# Review of a minibinder against a viral 4Fe-4S single cluster domain protein

Target, a viral 4Fe-4S single cluster domain protein: MRYSNIKNFDIANGNGIGVSVWVSGCHFHCKNCFNKEAWDFGSGKEWTDDTINEIINLCKNSHIDHLSILGGEPLNPLNVGGIFNLVSRFRSEFGNTKKIWLWTGYKLENVVPAAKQIIQRIDFLVDGLYISDLRDENIRFRGSSNQRIWAYKNGILTDISEEIDNII

Starting binder: MKSVKEMNDIVVELFKKHEKDFLDAVKDGDEDEVAEKIASENVDEIKNPGNFAFPPSKKAYETFEENLKKLIRYAMEEIKKELQ

Here is the predicted structure of the unmutated complex.
């Protein structure tokens, strides 16, 4: 597993101020993909325990609200192991006091069984492929109207897309 | 300022450009108004599709500006601590 970038104090990829990580490798290769440089599973830097330690240490800052997991495809079978380790370490360190956001090209209904363990440990899942013909200027945290935002309400993973898009 | 230097490049550049405004806001206690002014004056130069992991919408840029105001406010809080 490899990653291309870690951004501290990121204001573009989440609600509030966050730490963002872009994993390397994506098998979807969407037309007009916004992150084509992240397709190659061999690109970027090696993912190690030091990578996770760096991310966790950055998230300790009291002004960091969330961790955003981005990239290529975080839930690809080649990436799920490293992402599971990251989210497990994050929950061990912060409990539920800080949020985890994860973006995937998979639909929630089609995730591999290993990805379910990750989804159980995050707060917000953005699912679905970017589809340029469905680009929407009135949605947040995603590029096209087919993409959904999921969160747990009373222990049930619920589509909160409309609620999120209508917050001022 | 040591505290600003340890933040991200956006804050470092804004502090260089608006140093007097940052320091005066902390001194005078009008951080919210000044942070909003700095954010609105600079957001068009700072915002870049490349900052986003997804194609940004009109609402994504509005969220970006709100988060930028928070980031400026955080920088002011850290400056205030350093001056005490």

All complexes described here are computer models, and all binding outcomes are predictions drawn from them, not measurements.

Mutant 1. F52I changes a binder loop residue that rests against the target's Ala12. On this prediction, F52I would make binding no different, so the starting design remains the current lead. Ile52 only grazes target Trp22, Phe34 and Asn35, while binder Ala53 trades its backbone hydrogen bond to target Asn13 for one to Phe34. The loop seems able to compensate for losing the ring.

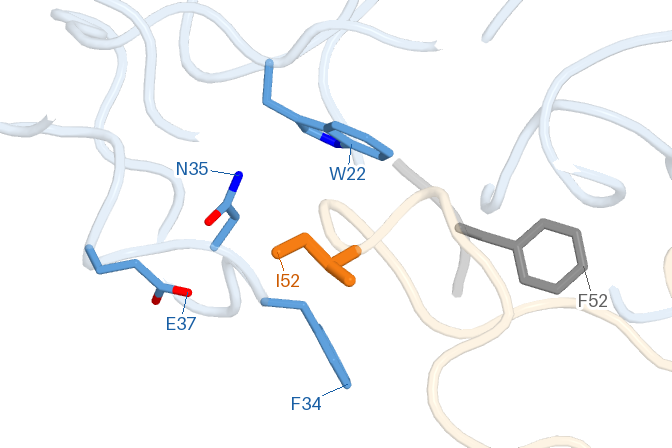
F52I near Trp22, Phe34 and Asn35, with the old binder laid onto the new pose, the old side chain gray, the new one orange and target residues blue. The close-ups each come from a single predicted structure, whose polar contacts are dashed; the text counts only contacts that most of the models share.

Mutant 2. L71F replaces a leucine in the binder's fourth helix that sits against target Phe9, Ile11 and Ile17. The predicted consequence is weakened binding, and Leu71 stays. Phe71 reaches Phe9 and Ile17 but loses Ile11, and binder Asn8 no longer leans on Phe9. A flat, rigid ring probably fits this hydrophobic patch less well than a branched chain.

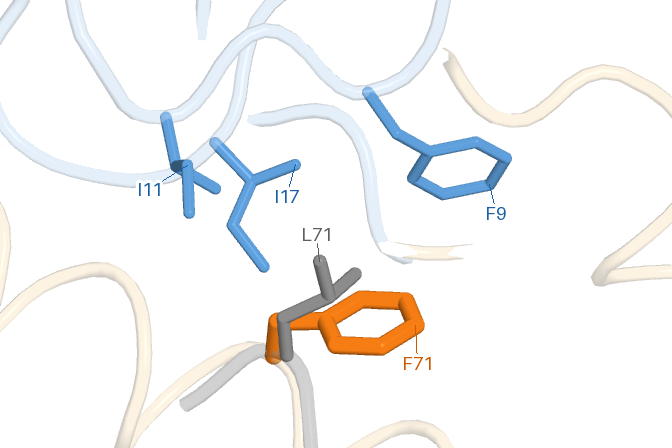
L71F beside target Phe9, Ile11 and Ile17.

Mutant 3. E78T shortens a residue farther along that helix, where Glu78 hydrogen-bonds to target His63. With E78T, the modeled complex seems just as tightly bound, and the change is not kept. Thr78 makes no lasting contact, suggesting that this hydrogen bond adds little, as is common where water can compete.

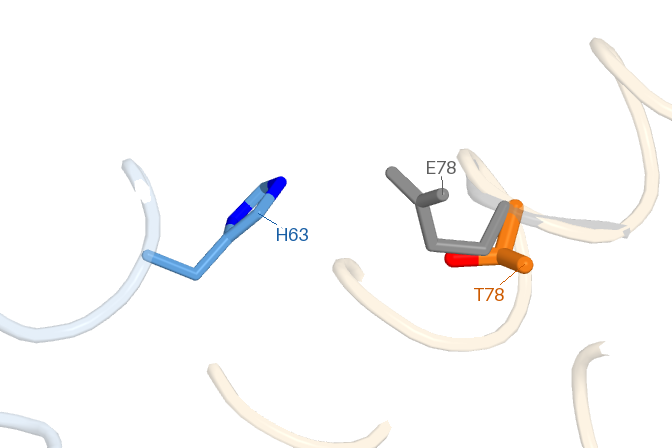
E78T and target His63.

Mutant 4. F64E puts an acid in place of a fourth-helix ring that touches target Ile11 and Ala12. The change is expected to leave the complex about as strong, and the lead keeps Phe64. Glu64 still touches Ile11, presumably through its carbon stem, and binder Tyr74 gains a hydrogen bond to target Asp65. An aromatic ring appears optional here.

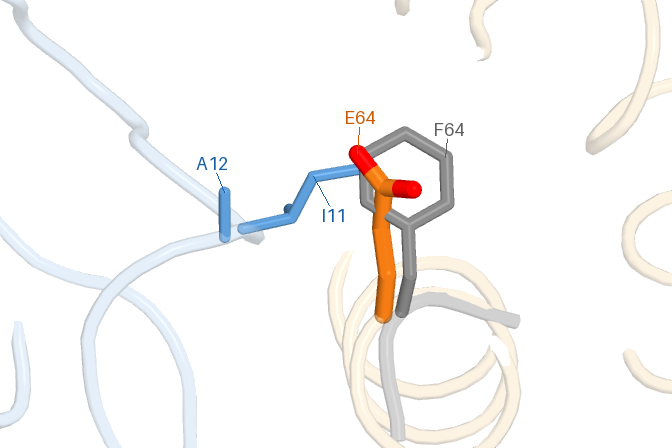
F64E beside target Ile11 and Ala12.

Mutant 5. K58L, L68M and E78P all fall in the fourth helix. Lys58 hydrogen-bonds through its backbone to target Glu137, Leu68 touches target Ile11, and Glu78 bonds to target His63. On this prediction, the changes would make binding far weaker, and none is kept. Leu58 retains the backbone bonds, Met68 retains Ile11, and Pro78 loses His63. Losing that bond costs little with E78T, so proline's disruption of the helix is a plausible cause, though it is not isolated.

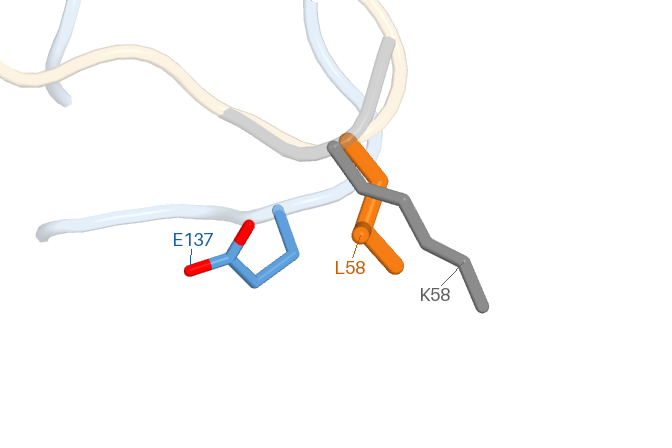
K58L beside target Glu137.

Mutant 6. F52M, F54K and Y74L remove binder aromatics. Phe52 touches target Ala12, Phe54 lies against target Phe141 and Arg142, and Tyr74 contacts target Phe9 and His63 while hydrogen-bonding to Asn61. The predicted consequence is greatly weakened binding, so the lead stands. Met52 only brushes Phe34, and Leu74 loses the Asn61 bond. Lys54 keeps its neighbors and bonds to the Phe141 backbone, but a positive charge near Arg142 may suit the site poorly. No single change can be blamed.

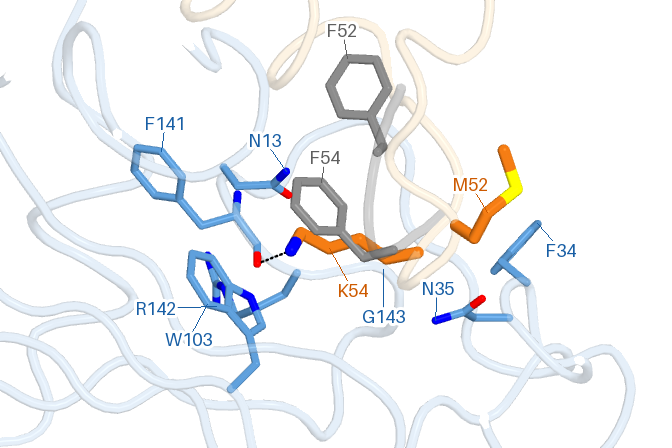
F54K and F52M among target residues including Phe34, Phe141 and Arg142.

Mutant 7. S57F enlarges a binder loop residue that touches target Glu137 and hydrogen-bonds to the Ile139 backbone. With S57F, the modeled complex seems just as tightly bound, and Ser57 stays. The ring lies against target Arg135, Glu137 and Gly143, but the serine's bond is gone, along with backbone bonds from binder Pro56 and Lys58. Added surface contact probably offsets the lost polar pairing.

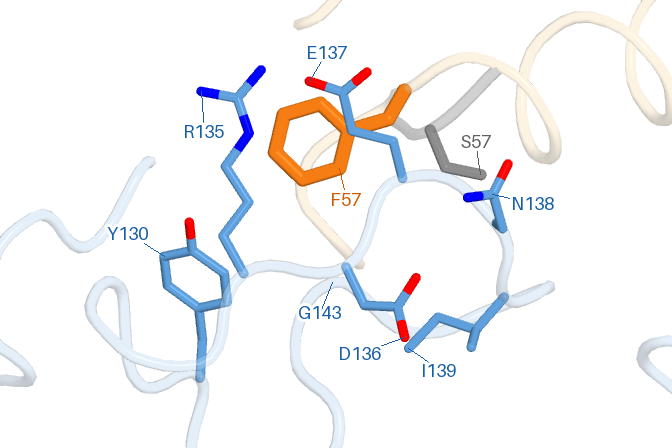
S57F with target residues including Arg135, Glu137, Ile139 and Gly143.

Mutant 8. E77Y changes a fourth-helix residue that scarcely reaches target His63. The change is expected to leave binding strength where it is, and it is not adopted. Tyr77 does settle against His63, but extra contact at this end of the interface appears to be worth little.

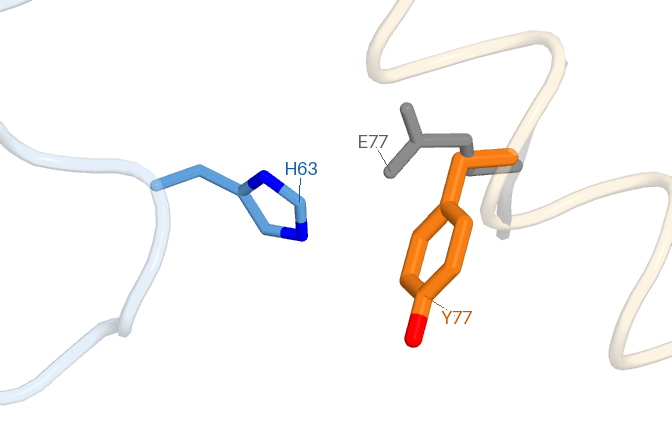
E77Y beside target His63.

Mutant 9. K59Y replaces a lysine near the start of the fourth helix that touches target Asn138 and Arg140 and hydrogen-bonds to the Asp165 backbone. On this prediction, K59Y would make binding no different, so Lys59 stays. Tyr59 keeps Asn138 and Arg140 but loses Asp165, and binder Lys58 loses its bonds to target Glu137. New hydrogen bonds from binder residues 6 to 8 to the target's Asn8 may compensate.

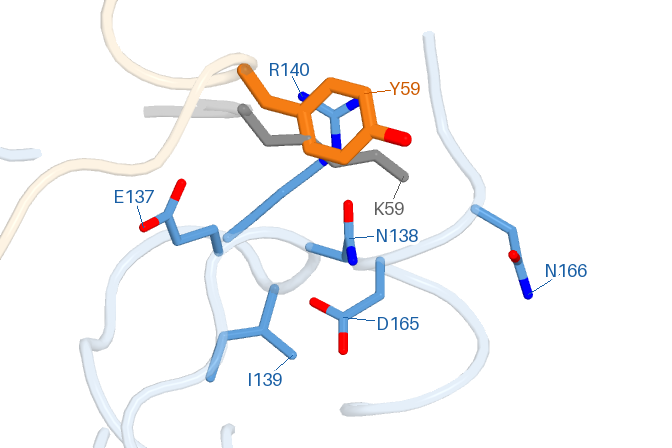
K59Y with target residues including Asn138, Arg140 and Asp165.

Mutant 10. F54Y adds a hydroxyl to the binder loop ring that lies against target Phe141 and Arg142. The predicted consequence is preserved binding, and Phe54 is retained. Tyr54 holds both contacts and hydrogen-bonds to the backbone of target Ala12. That bond may only repay the cost of taking the hydroxyl out of water.

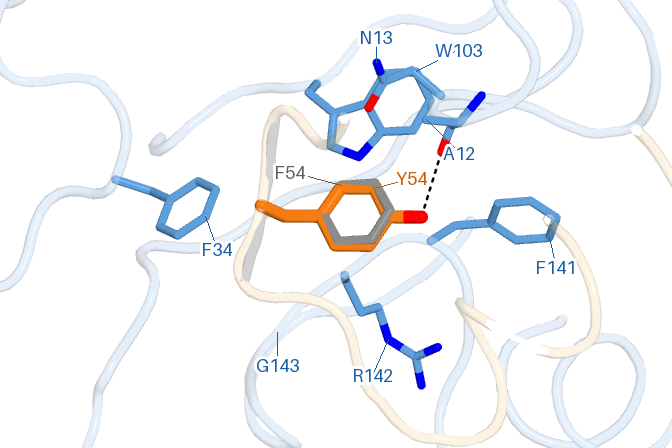
F54Y with target residues including Ala12, Phe141 and Arg142.

Mutant 11. Y74N shrinks the fourth-helix residue that contacts target Phe9 and His63 and hydrogen-bonds to Asn61. With Y74N, the modeled complex seems more tightly bound, and this mutant becomes the current lead. Asn74 touches only His63, so the contacts do not explain the gain. A small polar side chain may simply sit more comfortably here.

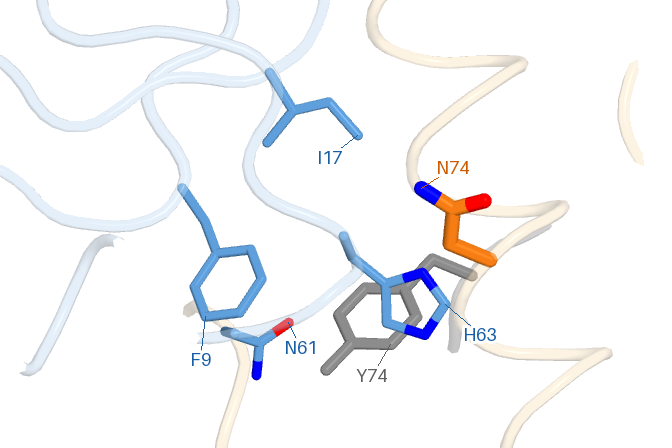
Y74N with target Phe9, Ile17, Asn61 and His63.

Mutant 12. E6L, A53M and P56Q change the first helix and the loop. Glu6 grazes target Phe9, Ala53 touches target Trp22 and Leu70 and bonds through its backbone to Asn13, and the Pro56 backbone bonds to target Arg135. The changes are expected to weaken the complex, and all are dropped. Leu6 and Met53 keep the old contacts, while Gln56 touches Phe34 and Arg135 without the hydrogen bond. Nearby binder residues lose contacts with target Tyr130 and Glu137. Removing the proline may loosen the loop, but it is not tested alone.

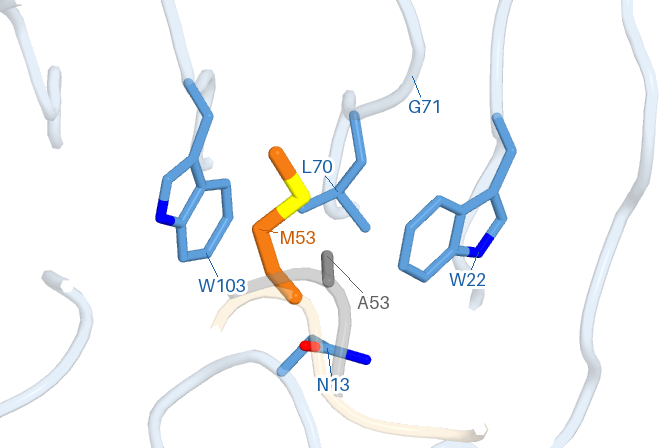
A53M with target residues including Asn13, Trp22 and Leu70.

Mutant 13. E41K, F54G and N74Y come together. Glu41, in the third helix, has no regular target partner, Phe54 rests on target Phe141 and Arg142, and Asn74 touches target His63. On this prediction, the changes would make binding weaker, so the lead stands. Lys41 makes no steady contact and Tyr74 regains its earlier ones. Gly54 loses Phe141 and Arg142, the binder shifts, and the loop's backbone bonds to target Asn13 disappear. The missing ring may matter, but undoing Y74N could also account for the decline.

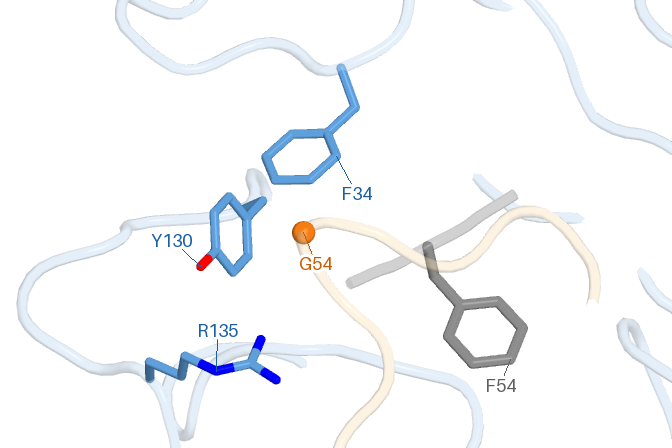
F54G near target Phe34, Tyr130 and Arg135, with the old binder laid onto the new pose.

Mutant 14. T63V swaps a hydroxyl for a methyl in the fourth helix, where the lead's Thr63 hydrogen-bonds to target Arg140 and touches Phe141. The predicted consequence is preserved binding, and the lead is unchanged. Val63 rests against both residues without the hydrogen bond, suggesting that shape matters more here than polarity.

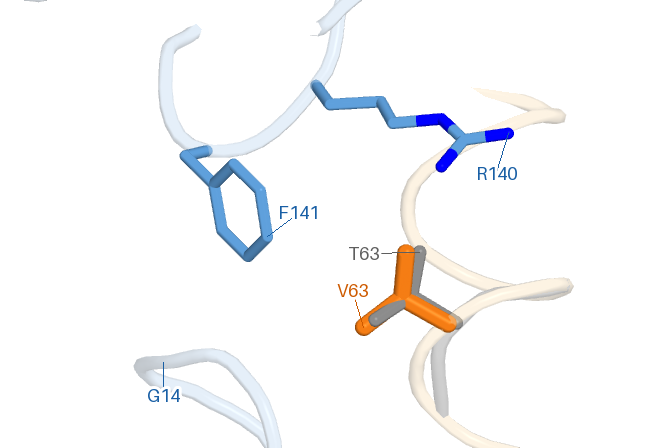
T63V with target Gly14, Arg140 and Phe141.

Mutant 15. L68M, now alone, changes the fourth-helix leucine that touches target Ile11. With L68M, the modeled complex seems just as tightly bound, and Leu68 stays. Met68 keeps Ile11, although binder Leu71 loses target Phe9. Either hydrophobic chain appears adequate, which makes L68M an unlikely sole cause of the decline in mutant 5.

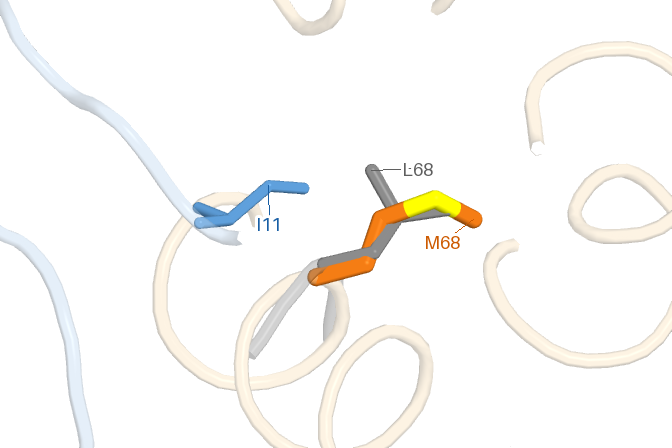
L68M beside target Ile11.

Mutant 16. P55S, F64Q and N67T span the loop and fourth helix. Pro55 sits against target Phe34 and Tyr130, and Phe64 against target Ile11 and Ala12. Asn67 touches target Ile11 and Gly16 and hydrogen-bonds to the backbones of Ile11, Gly14 and Gly16. The changes are expected to weaken the complex greatly, and none is kept. Ser55 and Gln64 retain their neighbors, with Ser55 adding a bond to target Arg135, but Thr67 loses all the asparagine's hydrogen bonds. Since position 64 tolerates glutamate, suspicion falls on that lost network or the lost rigidity of Pro55.

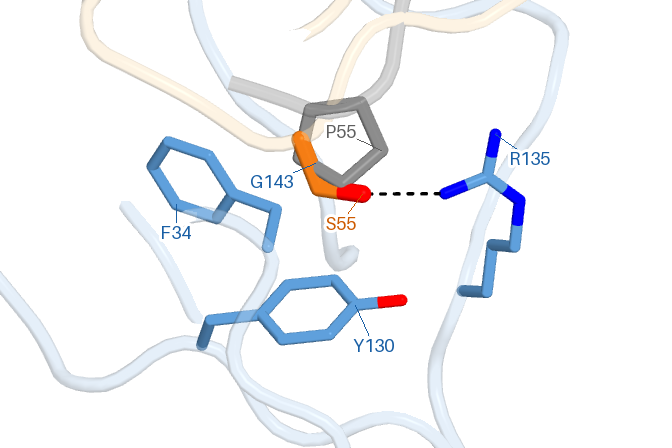
P55S with target Phe34, Tyr130, Arg135 and Gly143.

Mutant 17. N8G and G50V, both in binder loops, are combined with T63V. Binder Asn8 touches target Phe9 and bonds to its backbone, Gly50 has no lasting contact, and Thr63 meets target Arg140 and Phe141. On this prediction, the changes would make binding stronger, and all three enter the current lead. Gly8 only grazes Phe9, Val50 has no steady partner, and Val63 keeps Phe141. Elsewhere, binder Met7 gains target His63, and Ala53 exchanges target Trp22 for Trp103. These contacts offer no clear explanation. T63V alone is neutral, so the loop changes or the combination may help through the binder's conformation.

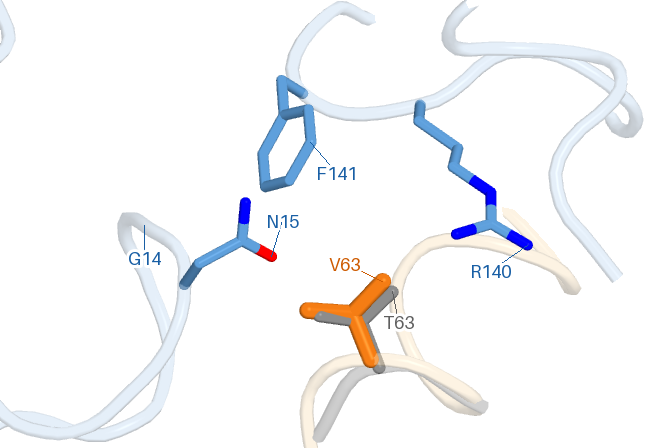
T63V with target Gly14, Asn15, Arg140 and Phe141.

Mutant 18. N51E, A53K and A60M lengthen side chains in the loop and fourth helix. Asn51 hydrogen-bonds to target Lys7, Ala53 touches target Leu70 and Trp103, both bond through their backbones to target Asn13, and Ala60 has no steady partner. The predicted consequence is preserved binding, so the changes are not adopted. Glu51 forms a salt bridge with Lys7, Lys53 adds target Trp22 and a bond to the Gly71 backbone, and Met60 reaches target Arg140 and Phe141. Binder Phe54 loses Phe141, however, and that loss or the cost of ordering long side chains may cancel the gains.

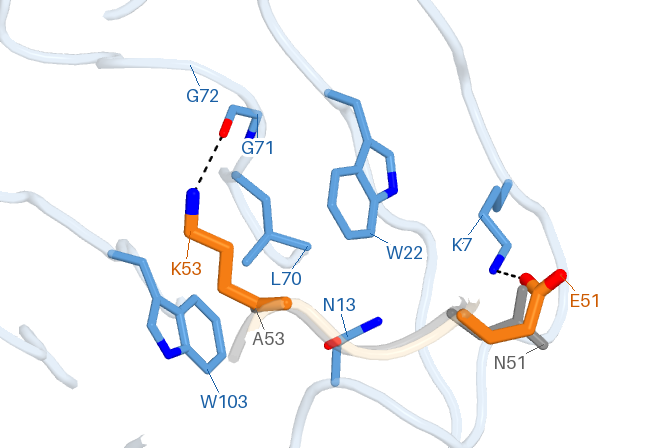
A53K and N51E with target residues including Lys7, Asn13, Trp22, Leu70 and Trp103.

The best design overall is mutant 17, which carries N8G, G50V, T63V and Y74N. It has a confidently modeled interface and is predicted to bind more strongly than the start.

Final binder: MKSVKEMGDIVVELFKKHEKDFLDAVKDGDEDEVAEKIASENVDEIKNPVNFAFPPSKKAYEVFEENLKKLIRNAMEEIKKELQ

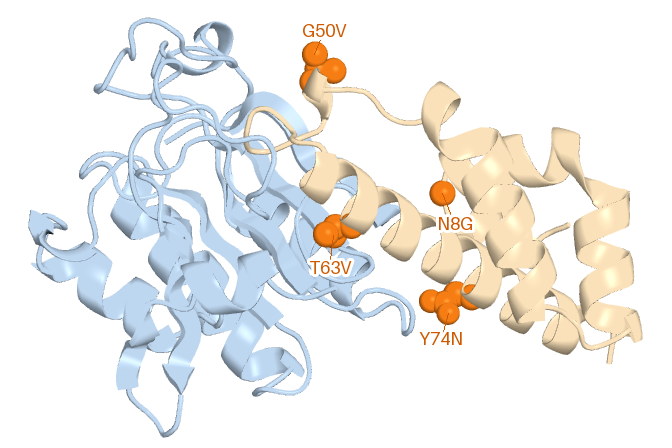
The whole final complex, with the target pale blue, the binder pale orange and side chains that differ from the start as orange spheres.

The predictions favor a binder that holds this target with the loop at positions 51 to 57 and the helix that follows. Around target Ile11 and Ile17, they favor leucine over phenylalanine at binder position 71 and accept leucine or methionine at 68. Binder Asn67 is worth keeping for its amide, which pairs with the target backbone from Ile11 to Gly16. In the loop, phenylalanine or tyrosine at 54 suits target Phe141 and Arg142, Pro55 covers Phe34 and Tyr130, and the backbone bonds to Asn13 and Arg135. The case for Asn67, the prolines and an aromatic at 54 rests on combined changes, so it is provisional.

Near target His63, the predictions favor asparagine over tyrosine at binder position 74. They also favor Gly8, Val50 and Val63 as a set. Positions 52, 57, 59, 64, 77 and 78 each tolerate the single change tried. They argue against a ring at 71 and, less certainly, against lysine or glycine at 54, replacing the loop prolines, threonine at 67 and proline at 78. Adding contacts is not enough to improve predicted binding, and both gains come with the loss of a hydrogen bond at a changed residue.